Mutating a minibinder against a Paenibacillus DUF3168 protein

The target is a DUF3168 domain-containing protein from an unclassified Paenibacillus.

Target sequence: MKAIMPTQTALYNFLKGNATLISKVKGVFDEVPQDQAFPYVVFGEFTSTPYKTFGRGGENVEAVIWVCSRYKGFKEAIDIGGVITELLDGDVDTKLTIAGYEHVMTKYKSAQTQRDNDGTTRYAILTFDILVQKQ

Starting binder sequence: MKEFLRLVAKSVRGEKLSQEEKDALKEIIKAIAKNQGLNLPKEITMYIIKRGKRVFVVALSPNPIFVIEIDESELN

Predicted structure:
């Protein structure tokens, strides 16, 4: 649990600071403002579990990120989701600045598309494992 | 542990590990995990990541399941 907020803050700062992503969305949010224009990115559920270490204690923070779009079809949501995945993928040596933690790696876990109940909003739902160790 | 540190140091220096060396390293990782009470799957992938003076050896199947932290000074 301790690493969740520092990790979410690091992800927010990282994504909001990326010019390519920001050119494609109306905002990146923890809580979406009323009447927010599409498309946008919002954080979903974050789950923290300790992982086994030979060394200092560590947490695996599972981060869910939603791309929300009103484009007819999934193209916009998938395109924006692809940008986020490319930025965060663990095979790219991207380093997050996580207060109080060393960022070990980020690993892309999964993606799926989804529609809302009325079919007007399209989602790309991305899941990442973010491994951190206490400093 | 001497062989483990040797192979990790080789990778950190940017030298390529042979398939035999990769396989040996994976078996050593499994042995270290077992000694910590964790039985890793037969099939794992691994990453060796340097963060400043810390080196992390991460086992995945396909998600991260075990991490070994090494001080860079241990590799010399």
């Amino acid at each position: 649990m301790k690493a969740i907020m520092p990790t979410q803050t690091a992800l927010y700062n990282f994504l909001k600071g990326n010019a390519t992503l920001i050119s494609k969305v109306k905002g990146v949010f923890d809580e979406v403002p009323q009447d927010q224009a599409f498309p946008y990115v919002v954080f979903g559920e974050f789950t923290s579990t300790p992982y086994k270490t030979f060394g200092r204690g560590g947490e695996n923070v599972e981060a869910v990120i939603w791309v929300c779009s009103r484009y007819k079809g999934f193209k916009e949501a998938i395109d924006i989701g692809g940008v986020i995945t490319e930025l965060l993928d663990g095979d790219v040596d991207t380093k997050l600045t996580i207060a109080g933690y060393e960022h070990v790696m980020t690993k892309y876990k999964s993606a799926q598309t989804q529609r809302d109940n009325d079919g007007t909003t399209r989602y790309a739902i991305l899941t990442f494992d973010i491994l951190v160790q206490k400093q | 542990m001497k062989e483990f540190l040797r192979l990790v140091a080789k990778s950190v220096r940017g030298e390529k590990l042979s398939q035999e060396e990769k396989d040996a390293l994976k078996e050593i990782i499994k042995a270290i995990a077992k000694n910590q009470g964790l039985n890793l799957p037969k099939e794992i992938t691994m990453y060796i990541i340097k963060r400043g003076k810390r080196v992390f050896v991460v086992a995945l199947s396909p998600n991260p399941i075990f991490v070994i932290e090494i001080d860079e000074s241990e590799l010399n």

All structures and binding changes here come from a model's prediction of each variant's interface, and none is measured.

Should the binder mutations phenylalanine 56 to glutamate and glutamate 69 to alanine be adopted, the target is predicted to be held more weakly. In the starting binder, Phe56 on the second strand rests against the target's Glu102, Val104 and Gln133, while Glu69 on the third forms a salt bridge with target Arg56 and a hydrogen bond with Gln133. The candidate cannot be placed reliably, so its contacts are unknown. Replacing an aromatic ring with a carboxylate beside target Glu102 plausibly costs packing and adds repulsion. The starting design remains the running best.

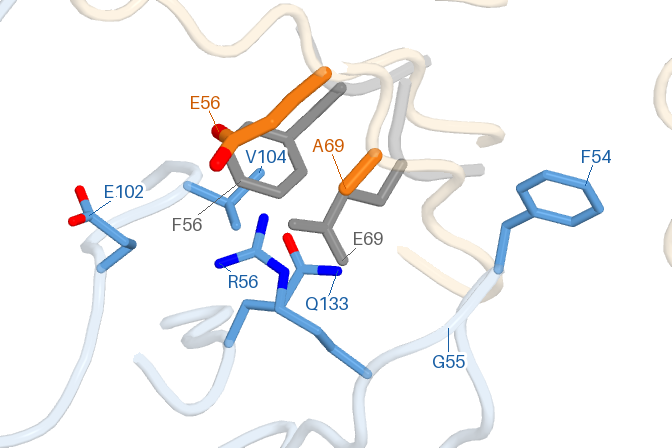
Phenylalanine 56 to glutamate and glutamate 69 to alanine, with old side chains gray, new ones orange, and target residues including Arg56, Glu102, Val104 and Gln133 blue. Dashes in these pictures mark polar contacts in a single prediction; the description keeps to bonds found in a majority of the models.

The next candidate changes glutamine 36 to glutamate and glutamate 69 to aspartate, and the predicted verdict is a large gain. Binder residue 36, in the second helix, still touches target Phe54 and adds a hydrogen bond from its own backbone to target Lys52. The shorter Asp69 gives up target Arg56 but keeps the backbone pairing with Phe54 and the bond to Gln133. Binder Ile65 now meets the target's Tyr51, Asn60 and Leu131, taking over the last from binder Pro64. Better seating of the third strand may outweigh the lost salt bridge. Both mutations enter the running best.

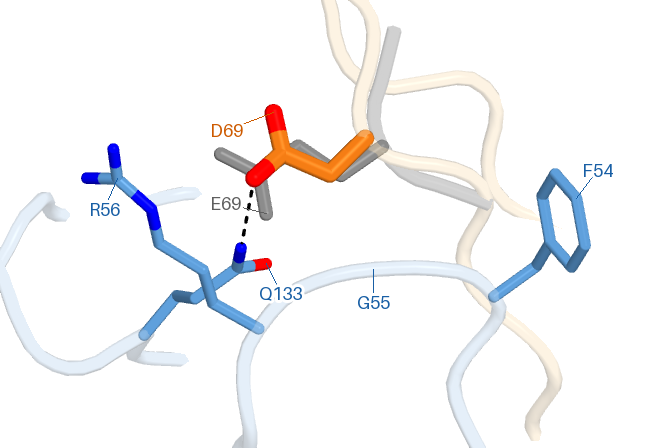
Glutamate 69 to aspartate, beside target Phe54, Gly55, Arg56 and Gln133.

After glutamate 36 to glutamine and aspartate 71 to tyrosine, the computed affinity is lower. Binder Gln36 stays against target Phe54 but loses the bond to Lys52. On the binder's third strand, Tyr71 lies against target Arg56 and hydrogen bonds to it, where aspartate had no lasting partner, while binder Ile65 leaves target Tyr51. The new contacts apparently fail to repay those lost, though either mutation could be responsible. Neither is kept.

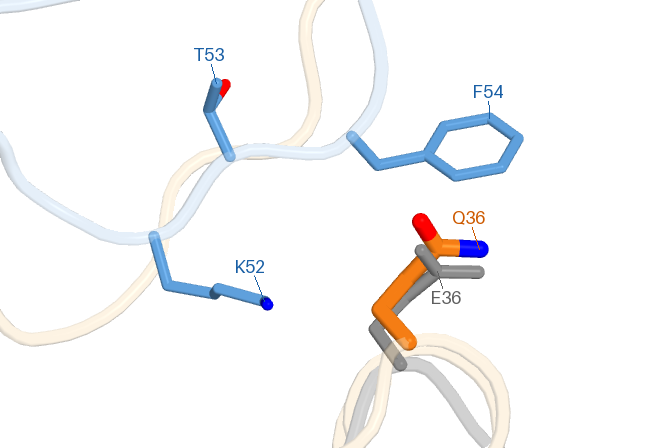
Glutamate 36 to glutamine, beside target Lys52, Thr53 and Phe54.

As far as predicted binding goes, proline 64 to alanine with aspartate 71 to glutamate is highly beneficial. Neither proline nor alanine at binder position 64 steadily touches the target, and the longer Glu71 only grazes target Arg56. Binder Val67 gains contact with target Gln133. These small shifts hardly explain so large an effect. Removing proline may relax the third strand, and glutamate may bring its charge nearer the arginine. This candidate becomes the running best.

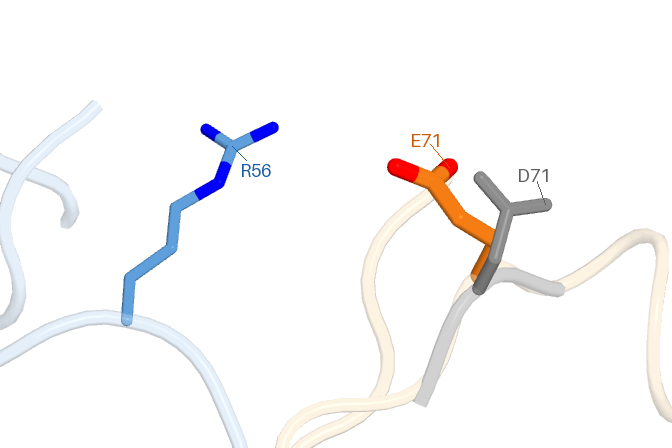
Aspartate 71 to glutamate, beside target Arg56.

The modelled outcome of arginine 51 to histidine with phenylalanine 66 to leucine is a much less stable complex. Arg51, on the binder's first strand, lies along target Lys95 and hydrogen bonds to the backbone of Thr94, His103 and Val104. Histidine retains all but the Thr94 bond. Binder Phe66 spans the target's Lys52, Thr53 and Phe54, whereas leucine reaches only Lys52, and binder Asp69 loses its backbone pairing with that loop. Both replacements may be too short for their sites, and the running best stands.

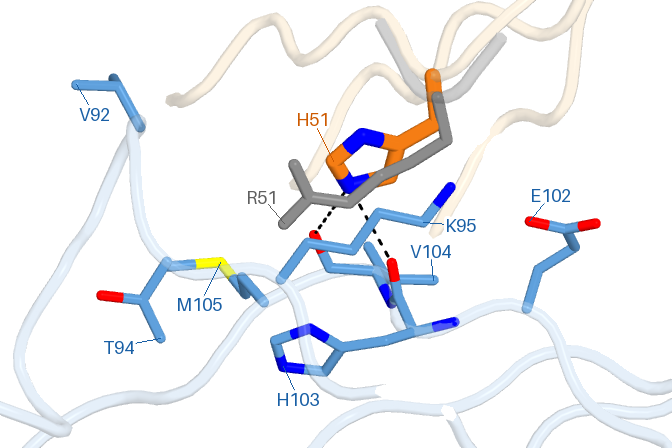
Arginine 51 to histidine, with target residues including Thr94, Lys95, His103 and Val104.

Should isoleucine 49 to methionine and phenylalanine 66 to tryptophan be adopted, the target is expected to be held far more weakly. On the binder's first strand, Ile49 covers target Val104 and Met105, but methionine covers only Met105. Binder Trp66, like leucine before it, keeps only target Lys52, and binder Ile32 parts from target Phe54. Since a larger and a smaller residue lose the same contacts, position 66 probably depends on shape more than bulk. The pair is discarded.

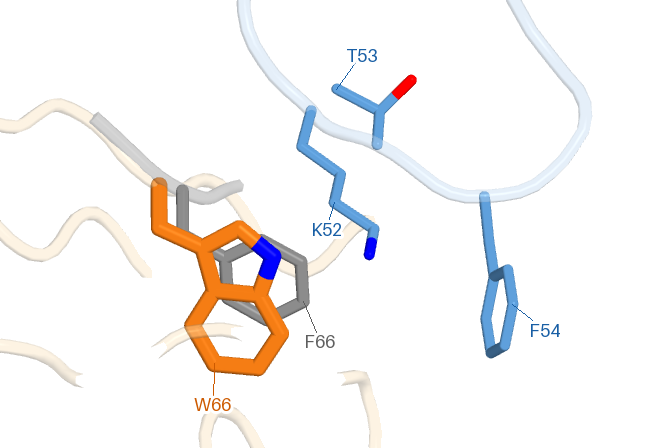
Phenylalanine 66 to tryptophan, beside target Lys52, Thr53 and Phe54.

For arginine 51 to leucine with isoleucine 65 to leucine, the computed verdict is a large loss. The side chain of binder Leu51 cannot donate hydrogen bonds, so the links to the target backbone vanish, leaving a faint touch on Glu102 and His103. Binder Leu65 retains target Tyr51 and Leu131 but, branching differently, misses Asn60. The lost hydrogen bonds seem the likelier cause, although the pairing leaves that open. The running best is unchanged.

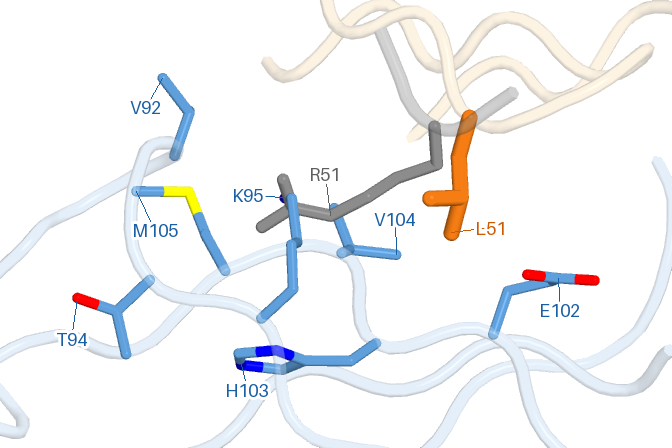
Arginine 51 to leucine, with target residues including Lys95, Glu102, His103 and Val104.

After arginine 51 to alanine and isoleucine 68 to lysine, the predicted affinity is much lower. Alanine likewise forfeits the arginine's bonds to the target backbone and its contact with Lys95. On the binder's third strand, Lys68 still touches target Phe54 as isoleucine did, but binder Ile32 no longer does. A charged residue may disturb the nonpolar cluster around that ring. Neither mutation is carried forward.

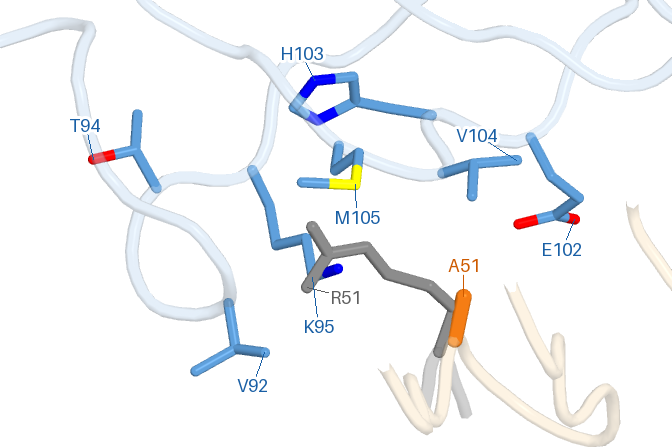
Arginine 51 to alanine, with target residues including Thr94, Lys95, Glu102 and His103.

As far as binding the target goes, asparagine 35 to glutamate with glutamate 36 to glutamine is predicted to be about neutral. Position 35, in the binder's second helix, has no lasting target contact in either form. Binder Gln36 loses the hydrogen bond to target Lys52 but still lies against Lys52 and Phe54. That bond may be dispensable, or the neighboring new glutamate may compensate for the removed charge. The running best stays as it is.

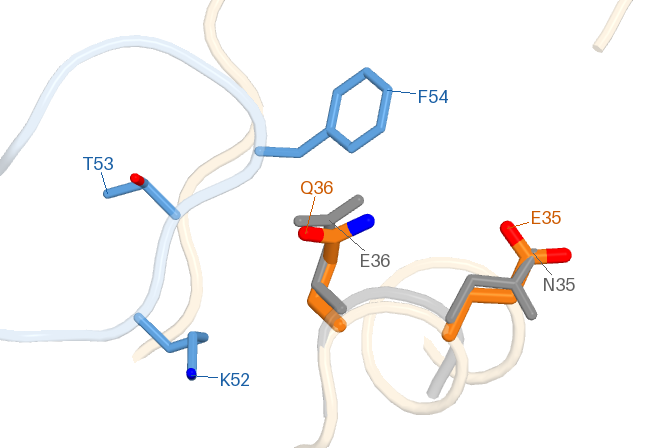
Asparagine 35 to glutamate and glutamate 36 to glutamine, with target Lys52, Thr53 and Phe54.

In the model, arginine 51 to glutamine with isoleucine 68 to glutamate greatly destabilizes the complex. Binder Gln51 stays alongside target Lys95 but makes none of arginine's backbone bonds, suggesting that polarity alone is insufficient. Binder Glu68 scarcely reaches target Phe54, which also loses its contact with binder Ile32 and its backbone bond to binder Asp69. A carboxylate is probably a poor neighbor for this aromatic ring. The candidate is set aside.

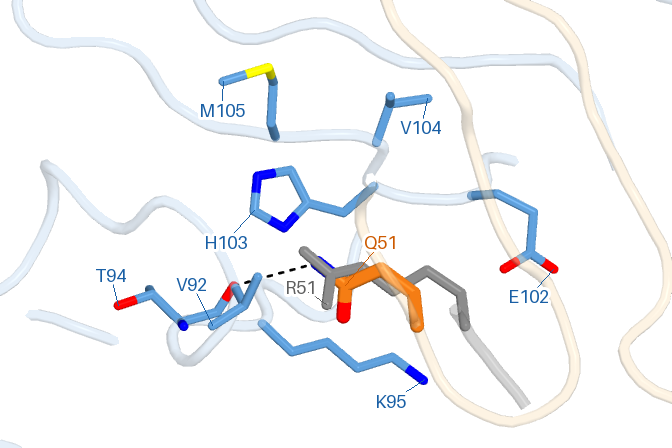
Arginine 51 to glutamine, with target residues including Thr94, Lys95, His103 and Val104.

Should glutamate 36 to aspartate and arginine 54 to methionine be adopted, the predicted hold on the target will be far weaker. Binder Asp36 preserves the hydrogen bond to target Lys52 but no longer nestles against Lys52 and Phe54, perhaps because it is a carbon shorter. On the binder's second strand, Met54 removes a positive charge close to target Arg56 and only brushes that residue. Binder Asp69 also loses its backbone pairing. Any relief of repulsion appears too small to offset the losses, and both mutations are dropped.

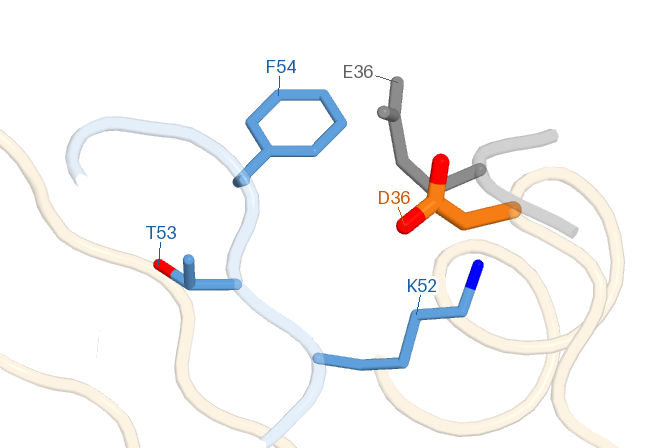
Glutamate 36 to aspartate, beside target Lys52, Thr53 and Phe54.

With phenylalanine 56 to serine and phenylalanine 66 to histidine, the modelled verdict is a large loss. In the running best, the first of these binder rings covers the target's Glu102, Val104 and Gln133, and the second covers its loop from Lys52 to Phe54. No dependable arrangement emerges for the candidate, so new contacts cannot be described. Small serine and polar histidine presumably supply too little nonpolar surface. The running best keeps both phenylalanines.

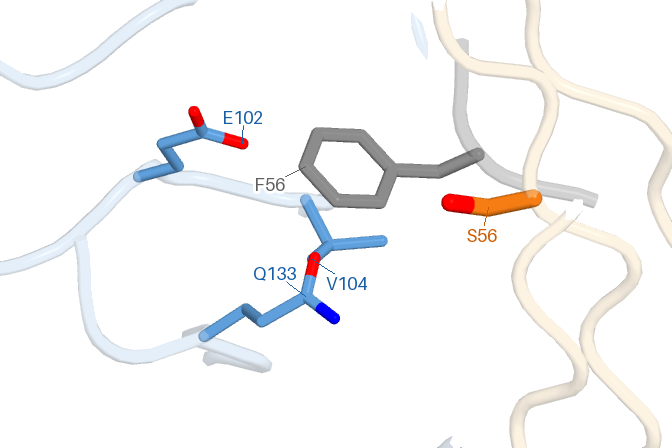
Phenylalanine 56 to serine, with target Glu102, Val104 and Gln133.

After valine 8 to threonine and lysine 22 to isoleucine, the expected affinity is higher. These positions, in the binder's first and second helices, make no steady contact with the target before or after. Elsewhere, binder Arg54 gains a hydrogen bond to the backbone of target Lys134, and binder Asp69 settles against target Gln133. The effect may be indirect, through the binder's fold, but the contacts do not establish how. Both mutations join the running best.

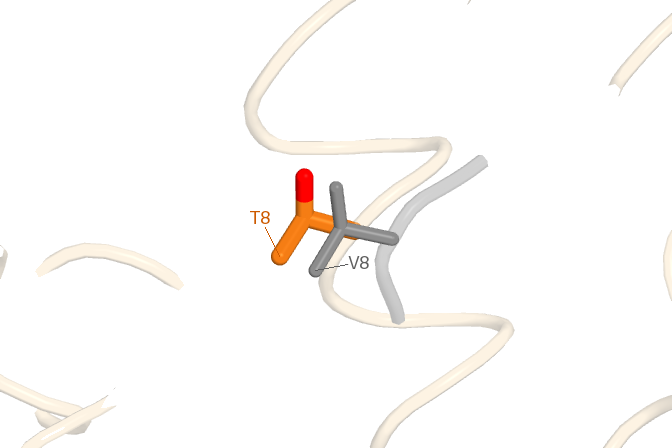
Valine 8 to threonine, with no target residue near enough to be drawn.

As far as computed binding goes, methionine 1 to leucine with methionine 46 to alanine is strongly detrimental. The binder's terminal Met1 reaches target Phe54, and leucine does not. Position 46, on the binder's first strand, has no steady target partner either way, so alanine may instead weaken the binder's internal packing. Binder Asp69 gains a salt bridge to target Arg56 while losing its packing against Gln133. Both methionines are retained.

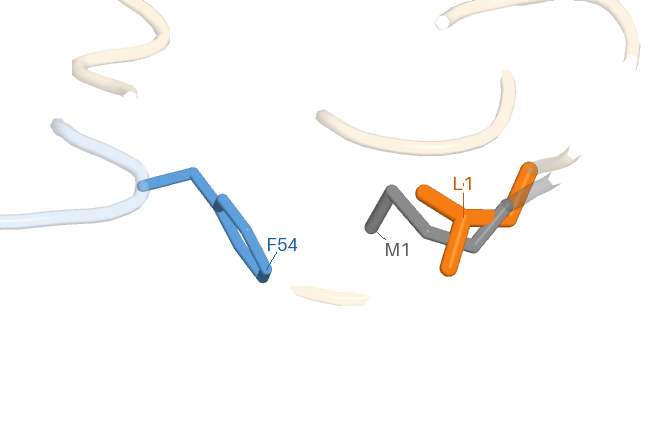
Methionine 1 to leucine, with target Phe54.

The predicted outcome of glutamate 36 to asparagine with aspartate 69 to glutamate is a greatly destabilized complex. Binder Asn36 only skims target Lys52 and Phe54, echoing the packing lost with the equally short aspartate. Binder Glu69 keeps its backbone pairing but trades target Gln133 for a salt bridge and a hydrogen bond with Arg56. Binder Ile49 also slips from target Val92 and Val104. Once more, an ion pair seems not to compensate for lost packing, and the running best stands.

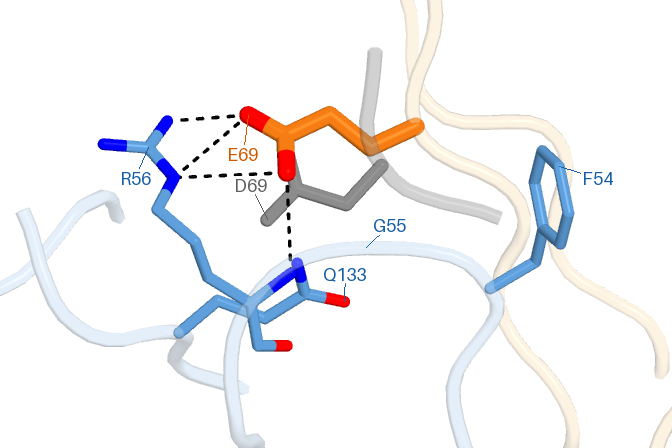
Aspartate 69 to glutamate, beside target Phe54, Gly55, Arg56 and Gln133.

Should isoleucine 32 to methionine and isoleucine 68 to glutamate be adopted, the target is predicted to be held much more weakly. In the binder's second helix, Met32 loses isoleucine's contact with target Phe54. Binder Glu68 still touches that residue, but binder Met1 withdraws and binder Asp69 loses its backbone bond to it. The likely cause is disruption of the nonpolar cluster around the ring, to which either mutation could contribute. Neither is kept.

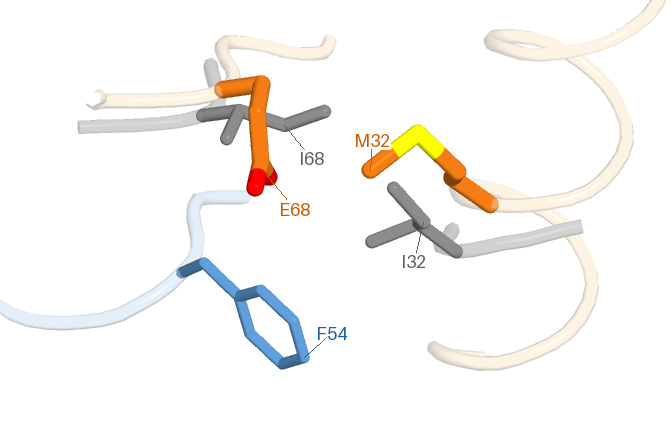
Isoleucine 32 to methionine and isoleucine 68 to glutamate, with target Phe54.

The best design overall carries valine 8 to threonine, lysine 22 to isoleucine, glutamine 36 to glutamate, proline 64 to alanine, glutamate 69 to aspartate and aspartate 71 to glutamate. It is predicted to bind far better than the starting design, and its interface is modelled with confidence.

Final binder sequence: MKEFLRLTAKSVRGEKLSQEEIDALKEIIKAIAKNEGLNLPKEITMYIIKRGKRVFVVALSPNAIFVIDIEESELN

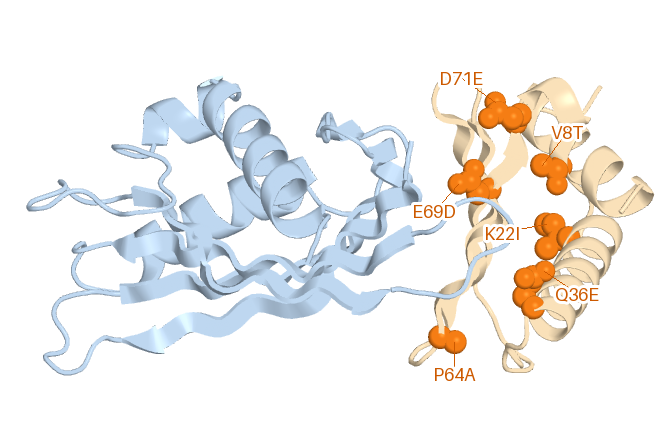
The whole final complex, with the target pale blue, the binder pale orange and side chains that differ from the start as orange spheres.

The predictions favor a binder whose third strand pairs, through the backbone of Val67 and Asp69, with target Lys52 and Phe54. They favor surrounding that target ring with the binder's nonpolar Met1, Ile32 and Ile68, together with a side chain of glutamate's length at 36 and phenylalanine at 66 along the same target loop. Against the target's strands, the preferred binder residues are Ile49 over Val104 and Met105, Phe56 over Glu102, Val104 and Gln133, and Ile65 by Asn60 and Leu131. Binder Arg51 supplies a long hydrogen bond donor to the target backbone. The favored acids are aspartate at 69, facing target Gln133, and glutamate at 71, which forms a salt bridge with target Arg56 in the final model.

The predictions disfavor replacing binder Arg51, placing a charge at 68, shortening residue 36, exchanging the phenylalanines at 56 and 66, or gaining contact with target Arg56 at the expense of packing. Because every candidate carries two mutations, these preferences are inferences from pairs, firmest where the pattern repeats, as at binder positions 51, 66 and 68.